# Redesigning a nanobody against a Tardiphaga DUF3551 protein

The target was a DUF3551 domain-containing protein from Tardiphaga sp.

Target sequence: MKYRLNYLWAIIAVVVSSSSAFADITYNNPRVNNRPVDWCLNPAVQCGRPAADRFCEIAHAGTAVRFHGQRSAVATLILSNKQMCTLNRFDHCDRFDKIVCSATRFD

Starting nanobody, numbered sequentially rather than by an antibody scheme: QVQLQESGGGLVQPGGSLRLSCAASGTTLSSNVLGWYRQAPGKERELVASIIEVNNIGYAESVEGRFTISRDNVKNTLYLQMNSLKPEDTAMYYCRDFTTKSWGQGTQVTVSS

A model of the two together, with the target as the first chain:
């Protein structure tokens, strides 16, 4: 009963990767075609990060590092197909109120 | 041939203001994705402000509330209004047209007491 994993500690001297110093760009109430960006990339699916990443791509600003959503008071634009999410008594639209993109130094 | 020419840089005291201009020829800026980059000595070039094609404006956290990007379609010119300048804003500032993939030559901004 002398088998120890204790010496695995000496092997785990992991060099922590330094994070790249990219400037983050904040888009408040992001819009495309002058419409609020829908929370979902496709109707009711691929919500949050997939839509935020597509927005950052359109903005030439890399990928989304942070984002926040909320219920929309108005119709929203679905980025995959440019269709509108419309409000009625049975349907809701959610939008981004903030997307932070990881802007790169290079295109 | 697309050309971007920056101007308006200079030496300014902390708390001061400058307005940078980027005049374009060979393209019409009105619907292009545009930005301002800066590069400080010993640092990587970083995006500080952008306008995308649908009148959506983004700022780096370090400049939000102090810098204002704008476009004058009649003059075909991109602007950066820089207020409350700090020593850490010292850099070469570059205009970028993402749509045409064009860079300007840069204008130096130096903030020093």
């Amino acid at each position: 009963m002398k088998y120890r994993l204790n010496y695995l500690w000496a092997i785990i001297a992991v060099v922590v990767s330094s994070s790249s110093a990219f400037a983050d760009i904040t888009y408040n109430n992001p819009r495309v075609n002058n419409r609020p960006v829908d929370w979902c990339l496709n109707p009711a699916v691929q919500c949050g990060r997939p839509a935020a990443d597509r927005f950052c791509e359109i903005a030439h600003a890399g990928t989304a590092v942070r984002f926040h959503g909320q219920r929309s008071a108005v119709a929203t634009l679905i980025l995959s197909n440019k269709q509108m999410c419309t409000l009625n008594r049975f349907d809701h639209c959610d939008r981004f109120d903030k997307i932070v993109c990881s802007a790169t130094r290079f295109d | 041939q697309v050309q971007l020419q920056e101007s308006g840089g200079g030496l300014v005291q902390p708390g001061g203001s400058l307005r940078l201009s980027c005049a374009a020829s060979g393209t019409t800026l009105s619907s292009n994705v545009l930005g301002w980059y800066r590069q400080a000595p010993g640092k990587e070039r970083e995006l500080v402000a952008s306008i995308i094609e649908v009148n959506n404006i983004g700022y780096a956290e370090s400049v939000e509330g102090r810098f204002t990007i704008s476009r004058d379609n009649v003059k075909n010119t991109l602007y950066l209004q820089m207020n409350s300048l700090k020593p850490e804003d010292t850099a070469m500032y570059y205009c970028r047209d993402f749509t045409t993939k064009s860079w300007g030559q840069g204008t130096q901004v130096t903030v020093s007491s």

All structures and binding outcomes here were computed, not measured.

## 1. G58N and F98Q

The binder's G58, in CDR2, lightly brushed target strand residues I25, T26 and Y27, while its F98, in CDR3, rested on target H60. With G58N and F98Q, predicted affinity sank far below that of the starting design. No reliable pose emerged, and this mutant alone could not show which change was responsible.

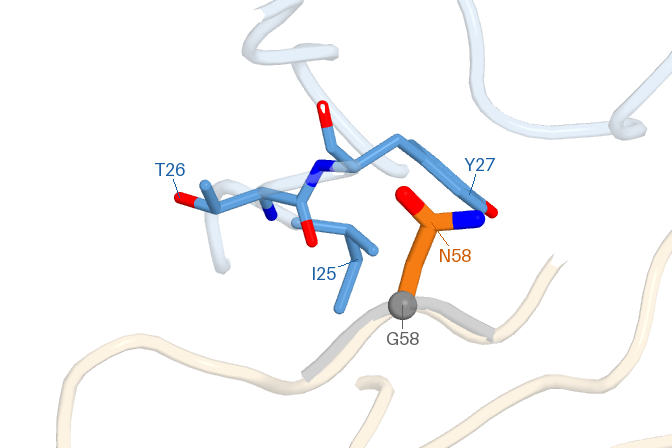
G58N laid onto the earlier pose, with the old side chain gray, the new one orange and target I25, T26 and Y27 blue. Throughout, dashed lines are the polar contacts of just the one model drawn; some don't hold up in repeat predictions, and the text doesn't count them.

## 2. G58Y

The same glycine beside target I25 to Y27 became tyrosine. Applied alone to the starting binder, G58Y was predicted to be highly detrimental to binding. The complex could not be modelled with confidence. Glycine has no side chain, which probably let CDR2 lie closer to the target strand than a ring would allow.

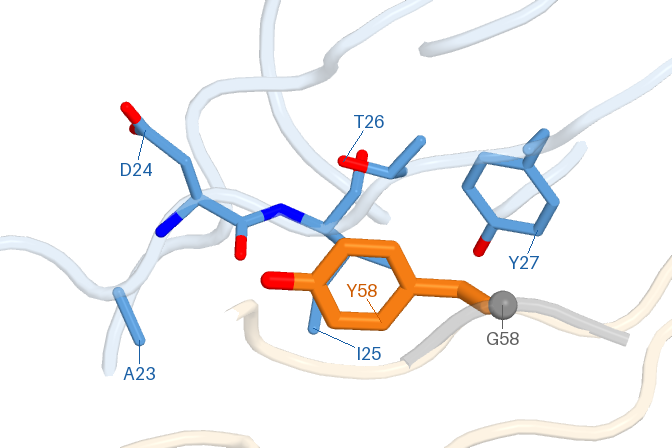
G58Y laid onto the earlier pose, beside target A23 through Y27.

## 3. I57T and F98N

In CDR2, I57 grazed target T26 and Y27; in CDR3, F98 lay against target H60. The prediction placed I57T with F98N above the starting design, and both changes were carried forward.

The new residues kept the same partners. Binder V33 gained contact with target A59 and binder S50 with target Y27, while framework Y37 lost target R105. Smaller side chains may have let the binder settle differently, but neither change could be credited separately.

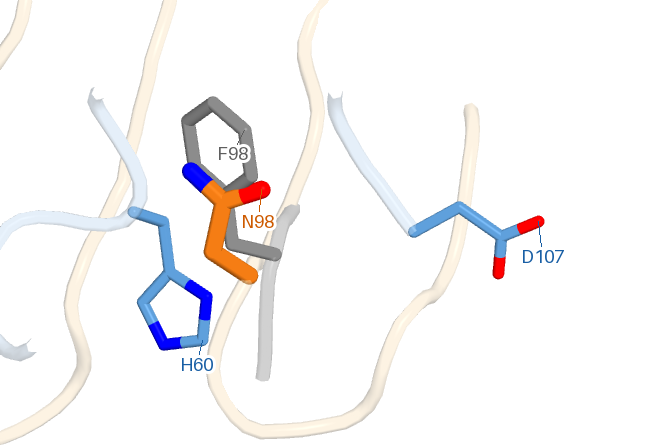
F98N with target H60 and D107.

## 4. V33R and G58D

V33, in CDR1, sat against target A59 and H60 at the end of a helix, and binder G58 bordered the target strand. The sequence containing V33R and G58D was predicted to bind far more loosely than the best design so far. It gave no dependable pose. Both changes put a larger, charged residue into what was probably a tight space.

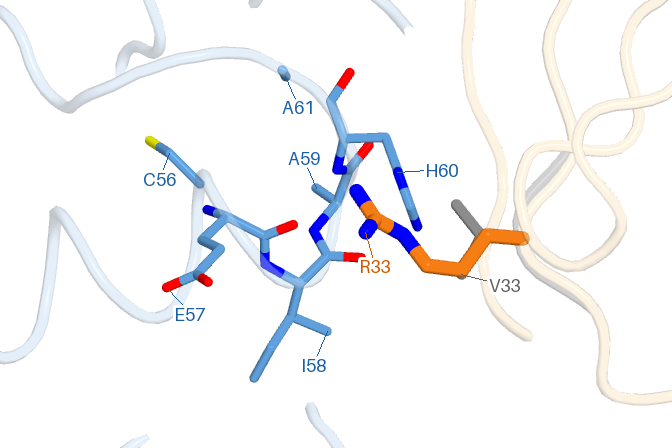
V33R laid onto the earlier pose, near target C56 through A61.

## 5. E53I

E53, in CDR2, lay against target V32 and N33 and hydrogen-bonded to the backbone of target N33 and N34. The E53I mutant's predicted affinity fell far below that of the best design so far.

Isoleucine made no lasting target contact, and a salt bridge gained between binder R96 and target D107 did not compensate. A carboxylate can accept hydrogen bonds from backbone amides and a hydrocarbon cannot, so the binder probably lost its hold on this loop.

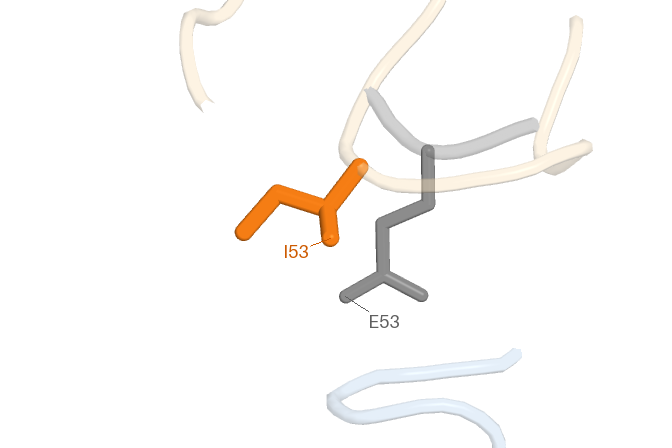
E53I with the old binder laid onto the new pose and no target residue near enough to draw.

## 6. I52V and T99N

I52, in CDR2, touched F55 and A59 on the target helix, whereas T99, in CDR3, had no consistent partner. Together, I52V and T99N were predicted to benefit binding, and this mutant became the best design so far.

V52 contacted target Y27 and A59, binder N99 still had no regular contact, and binder N56 lost its packing against target R31. The shorter valine may have suited this hydrophobic patch better, although an indirect effect of T99N could not be excluded.

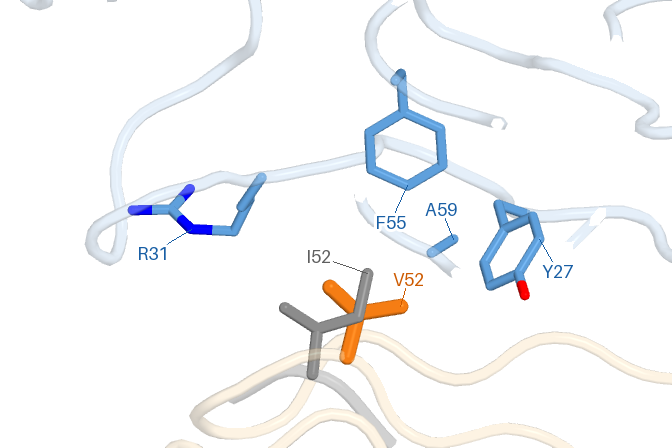
I52V with target Y27, R31, F55 and A59.

## 7. E53K and N56W

Binder E53 touched target V32 and hydrogen-bonded to the N33 backbone; binder N56 did likewise with target P30 and the R31 backbone. Modelling placed E53K with N56W far below the best design so far. No trustworthy pose was found. Reversing one charge and adding a bulky indole could each have disrupted CDR2's bonds to this loop.

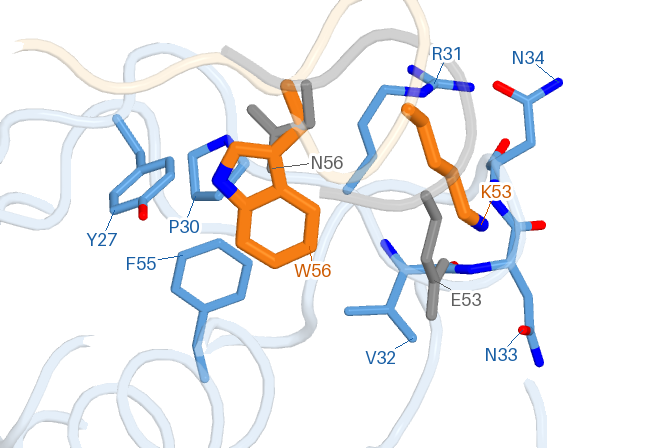
N56W and E53K laid onto the earlier pose, with target Y27, P30 through N34 and F55.

## 8. S50T

S50, in CDR2, both leaned on target Y27 and hydrogen-bonded to it. The sequence containing S50T was predicted to bind much more loosely than the best design so far.

Threonine kept the packing but lost the hydrogen bond, while framework E64 gained one to target N28. Since threonine also carries a hydroxyl, its extra methyl probably kept that group from lining up with the tyrosine.

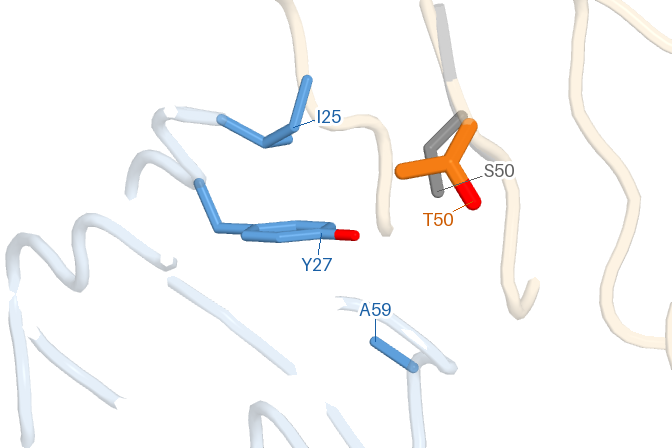
S50T with target I25, Y27 and A59.

## 9. G58L and N98G

Binder G58 skimmed target I25 to Y27, and binder N98 touched target H60. With G58L and N98G, expected affinity dropped far below that of the best design so far. The binder could not be placed reliably. Leucine probably crowded the strand, and removing the side chain at 98 may have added to the loss.

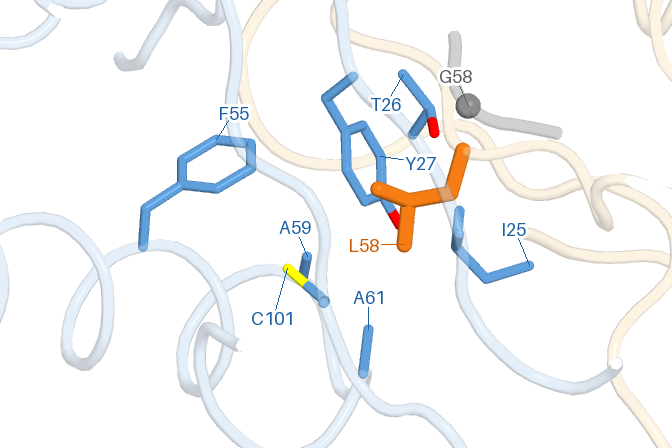
G58L laid onto the earlier pose, with target residues including I25, Y27, F55 and A59.

## 10. E53D and G58D

Binder E53 reached target V32 and the N33 backbone, while binder G58 lay along the target strand. E53D with G58D was predicted to harm binding severely, and no credible pose resulted. Aspartate kept the charge at 53 with less reach, but the side chain added at 58 could have explained the loss by itself.

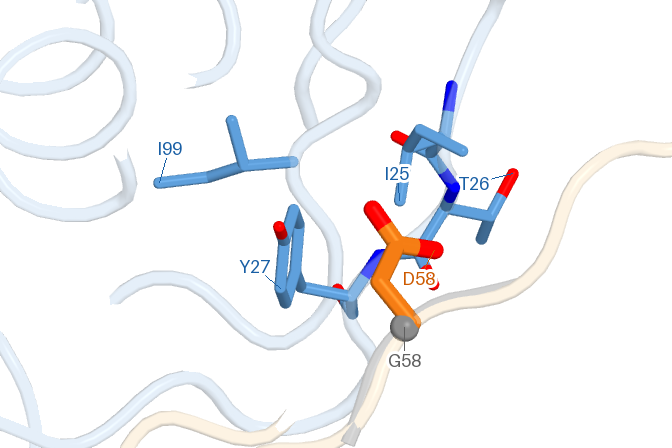
G58D laid onto the earlier pose, with target I25, T26, Y27 and I99.

## 11. N55D

N55, in CDR2, made only glancing contact with target R31 and N34. The calculation put N55D about level with the best design so far, and it was not kept. Aspartate formed a salt bridge with target R31, whose benefit may have been offset by the cost of drawing both charges away from water.

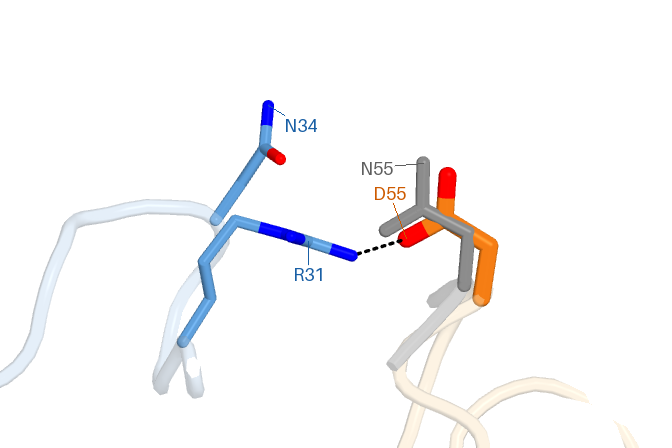
N55D with target R31 and N34.

## 12. N56T

N56, in CDR2, rested on target P30 and hydrogen-bonded to the backbone of target R31. The sequence containing N56T was predicted to bind more tightly and became the best design so far.

Threonine preserved both interactions and added contact with target Y27 and F55. Binder V52 also reached target F55, while framework L47 lost target A103. Threonine probably suited this boundary between loop and aromatic patch because it offered a hydroxyl to the backbone and a methyl to the rings.

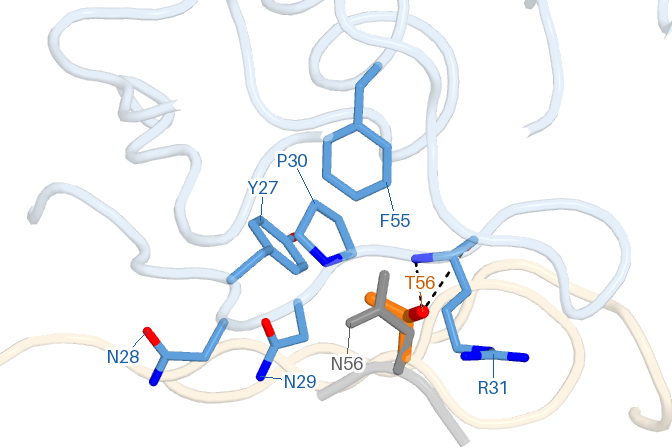
N56T with target Y27 through R31 and F55.

## 13. S50R and Y59P

Binder S50 touched and hydrogen-bonded to target Y27, and Y59, also in CDR2, paired its backbone with that of target T26. The predicted affinity of the S50R and Y59P mutant sank far below that of the best design so far. Its pose was unresolved. Arginine was probably too large for the serine's place, and proline, which lacks an amide hydrogen, may have broken the backbone pairing.

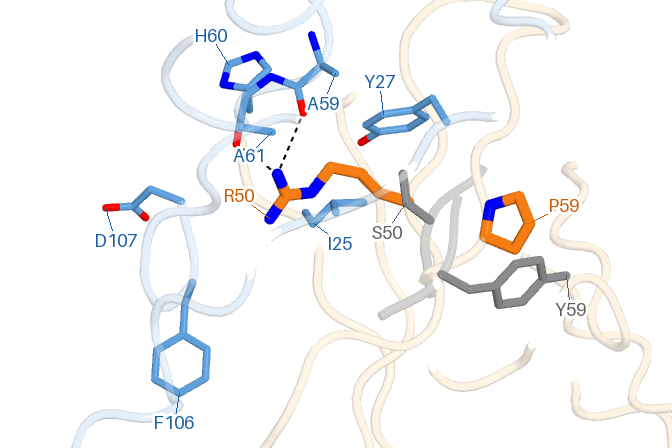
S50R and Y59P with target residues including I25, Y27, A59 and H60.

## 14. T57Q

Binder T57 had only marginal contact with target T26, Y27 and N28. T57Q was predicted to be roughly neutral for binding and was not carried forward.

Glutamine was similarly peripheral. Binder E53 and E64 gained hydrogen bonds to the target's N34 backbone and N28, respectively, and binder K101 formed a salt bridge with target D107. However, binder V52 lost target F55 and binder T56 lost target Y27, so polar gains may have balanced packing losses.

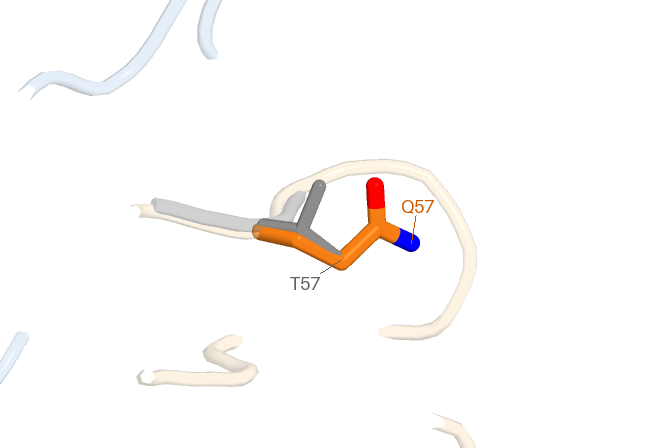
T57Q, with no target residue near enough to draw.

## 15. Y59R and N98P

Binder Y59 shared a backbone hydrogen bond with target T26, and binder N98 lay against target H60. The prediction placed Y59R with N98P below the best design so far.

Arginine kept the backbone bond, and proline kept H60 and joined binder R96 in touching target F106. Yet binder V52 lost target Y27 and F55, and binder T56 also lost Y27. Looser packing on the aromatic patch probably outweighed the gains, though either change could have caused it.

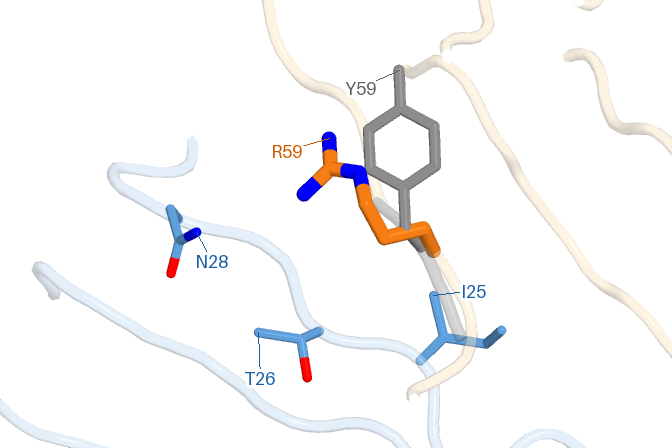
Y59R with target I25, T26 and N28.

## 16. G58D

Binder G58, just touching target I25 to Y27, became aspartate with no accompanying change. The G58D sequence was predicted to bind far more loosely than the best design so far. No reliable complex emerged, suggesting that even a modest side chain was unwelcome here and that G58D could have accounted for mutants 4 and 10.

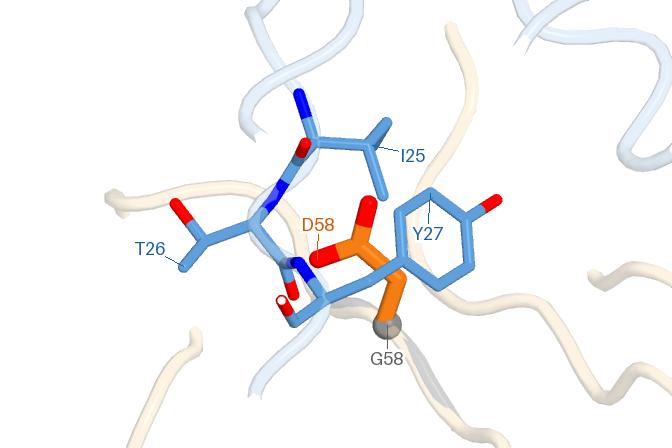
G58D laid onto the earlier pose, beside target I25, T26 and Y27.

## 17. S50I and G58Y

Binder S50 hydrogen-bonded to target Y27, on the strand that binder G58 brushed. S50I with G58Y was predicted to be strongly detrimental to binding, and the pose was uncertain. Isoleucine removed the hydroxyl at 50, while tyrosine probably obstructed the strand as in mutant 2.

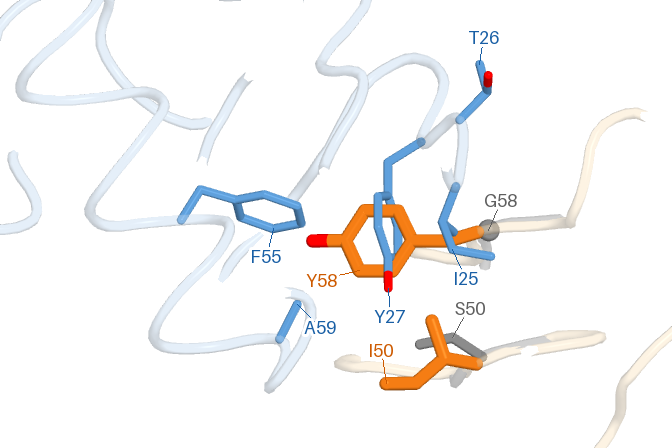
G58Y and S50I laid onto the earlier pose, with target I25, T26, Y27, F55 and A59.

## 18. N55Y and G58W

Binder N55 by now hydrogen-bonded to target N34, and binder G58 still bordered target I25 to Y27. Modelling put N55Y with G58W far below the best design so far, without a convincing pose. Tryptophan's bulk was the likelier cause, leaving the effect of N55Y unknown.

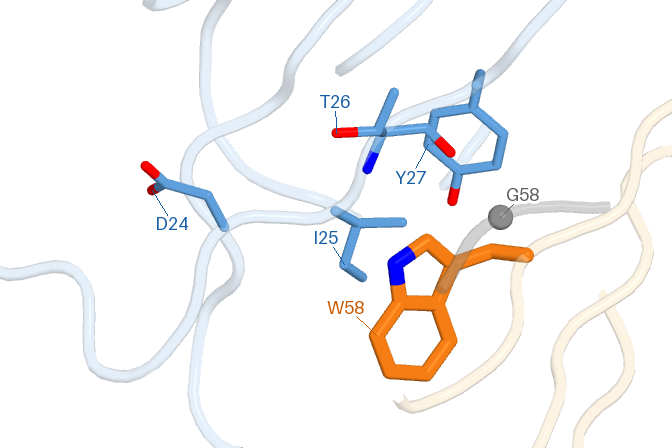
G58W with target D24 through Y27.

## 19. V52M and G58K

Binder V52 nestled among target Y27, F55 and A59, and binder G58 grazed the target strand. With V52M and G58K, predicted affinity fell far below that of the best design so far. No pose could be trusted. Lysine probably blocked the close approach at 58, so methionine could not be judged separately.

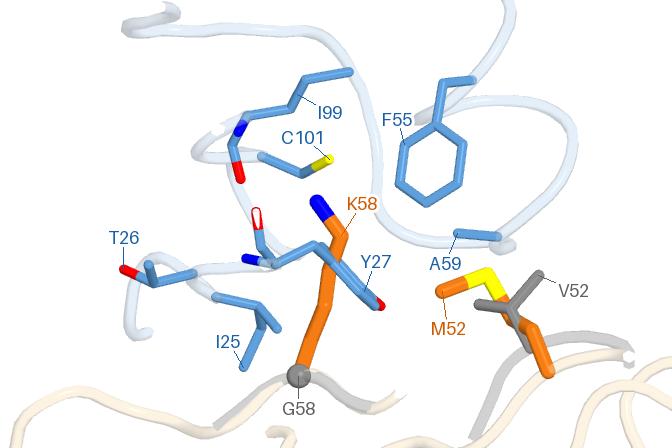
V52M and G58K laid onto the earlier pose, with target residues including I25, Y27, F55 and A59.

## The final design and what the target favored

The best design overall was mutant 12, which carried I52V, N56T, I57T, F98N and T99N. It was predicted to bind far better than the starting nanobody, and its interface was modelled with confidence.

Final sequence: QVQLQESGGGLVQPGGSLRLSCAASGTTLSSNVLGWYRQAPGKERELVASIVEVNTTGYAESVEGRFTISRDNVKNTLYLQMNSLKPEDTAMYYCRDNNTKSWGQGTQVTVSS

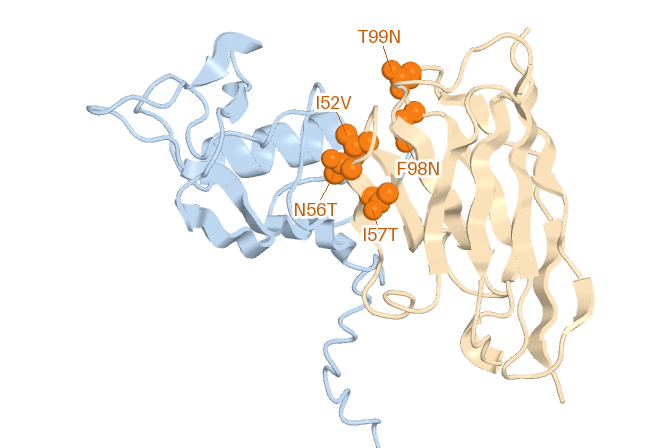
The final complex, with the target pale blue, the binder pale orange and side chains that differ from the start as orange spheres.

The predictions favored an interface carried by CDR2, with compact residues around target Y27. On the binder, that meant serine at 50 to hydrogen-bond to the tyrosine, glycine at 58 beside the strand, and a backbone at 59 able to pair with target T26. Threonine at 56, the only improvement isolated as a single change, linked target Y27 and F55 to the R31 backbone. Hydrophobic valine at 52 covered those rings and target A59, while glutamate at 53 held the target loop at V32 and N33.

Outside CDR2, binder V33 and N98 met target H60, and position 98 did not need an aromatic ring. Binder positions 55 and 57 each tolerated another polar residue, but the added salt bridges brought no predicted gain.

The predictions disfavored replacing the binder's G58 in every mutant that did so. They also argued against a hydrophobic residue at 53, even one extra methyl at 50, and changes that pulled binder V52 and T56 together away from target Y27.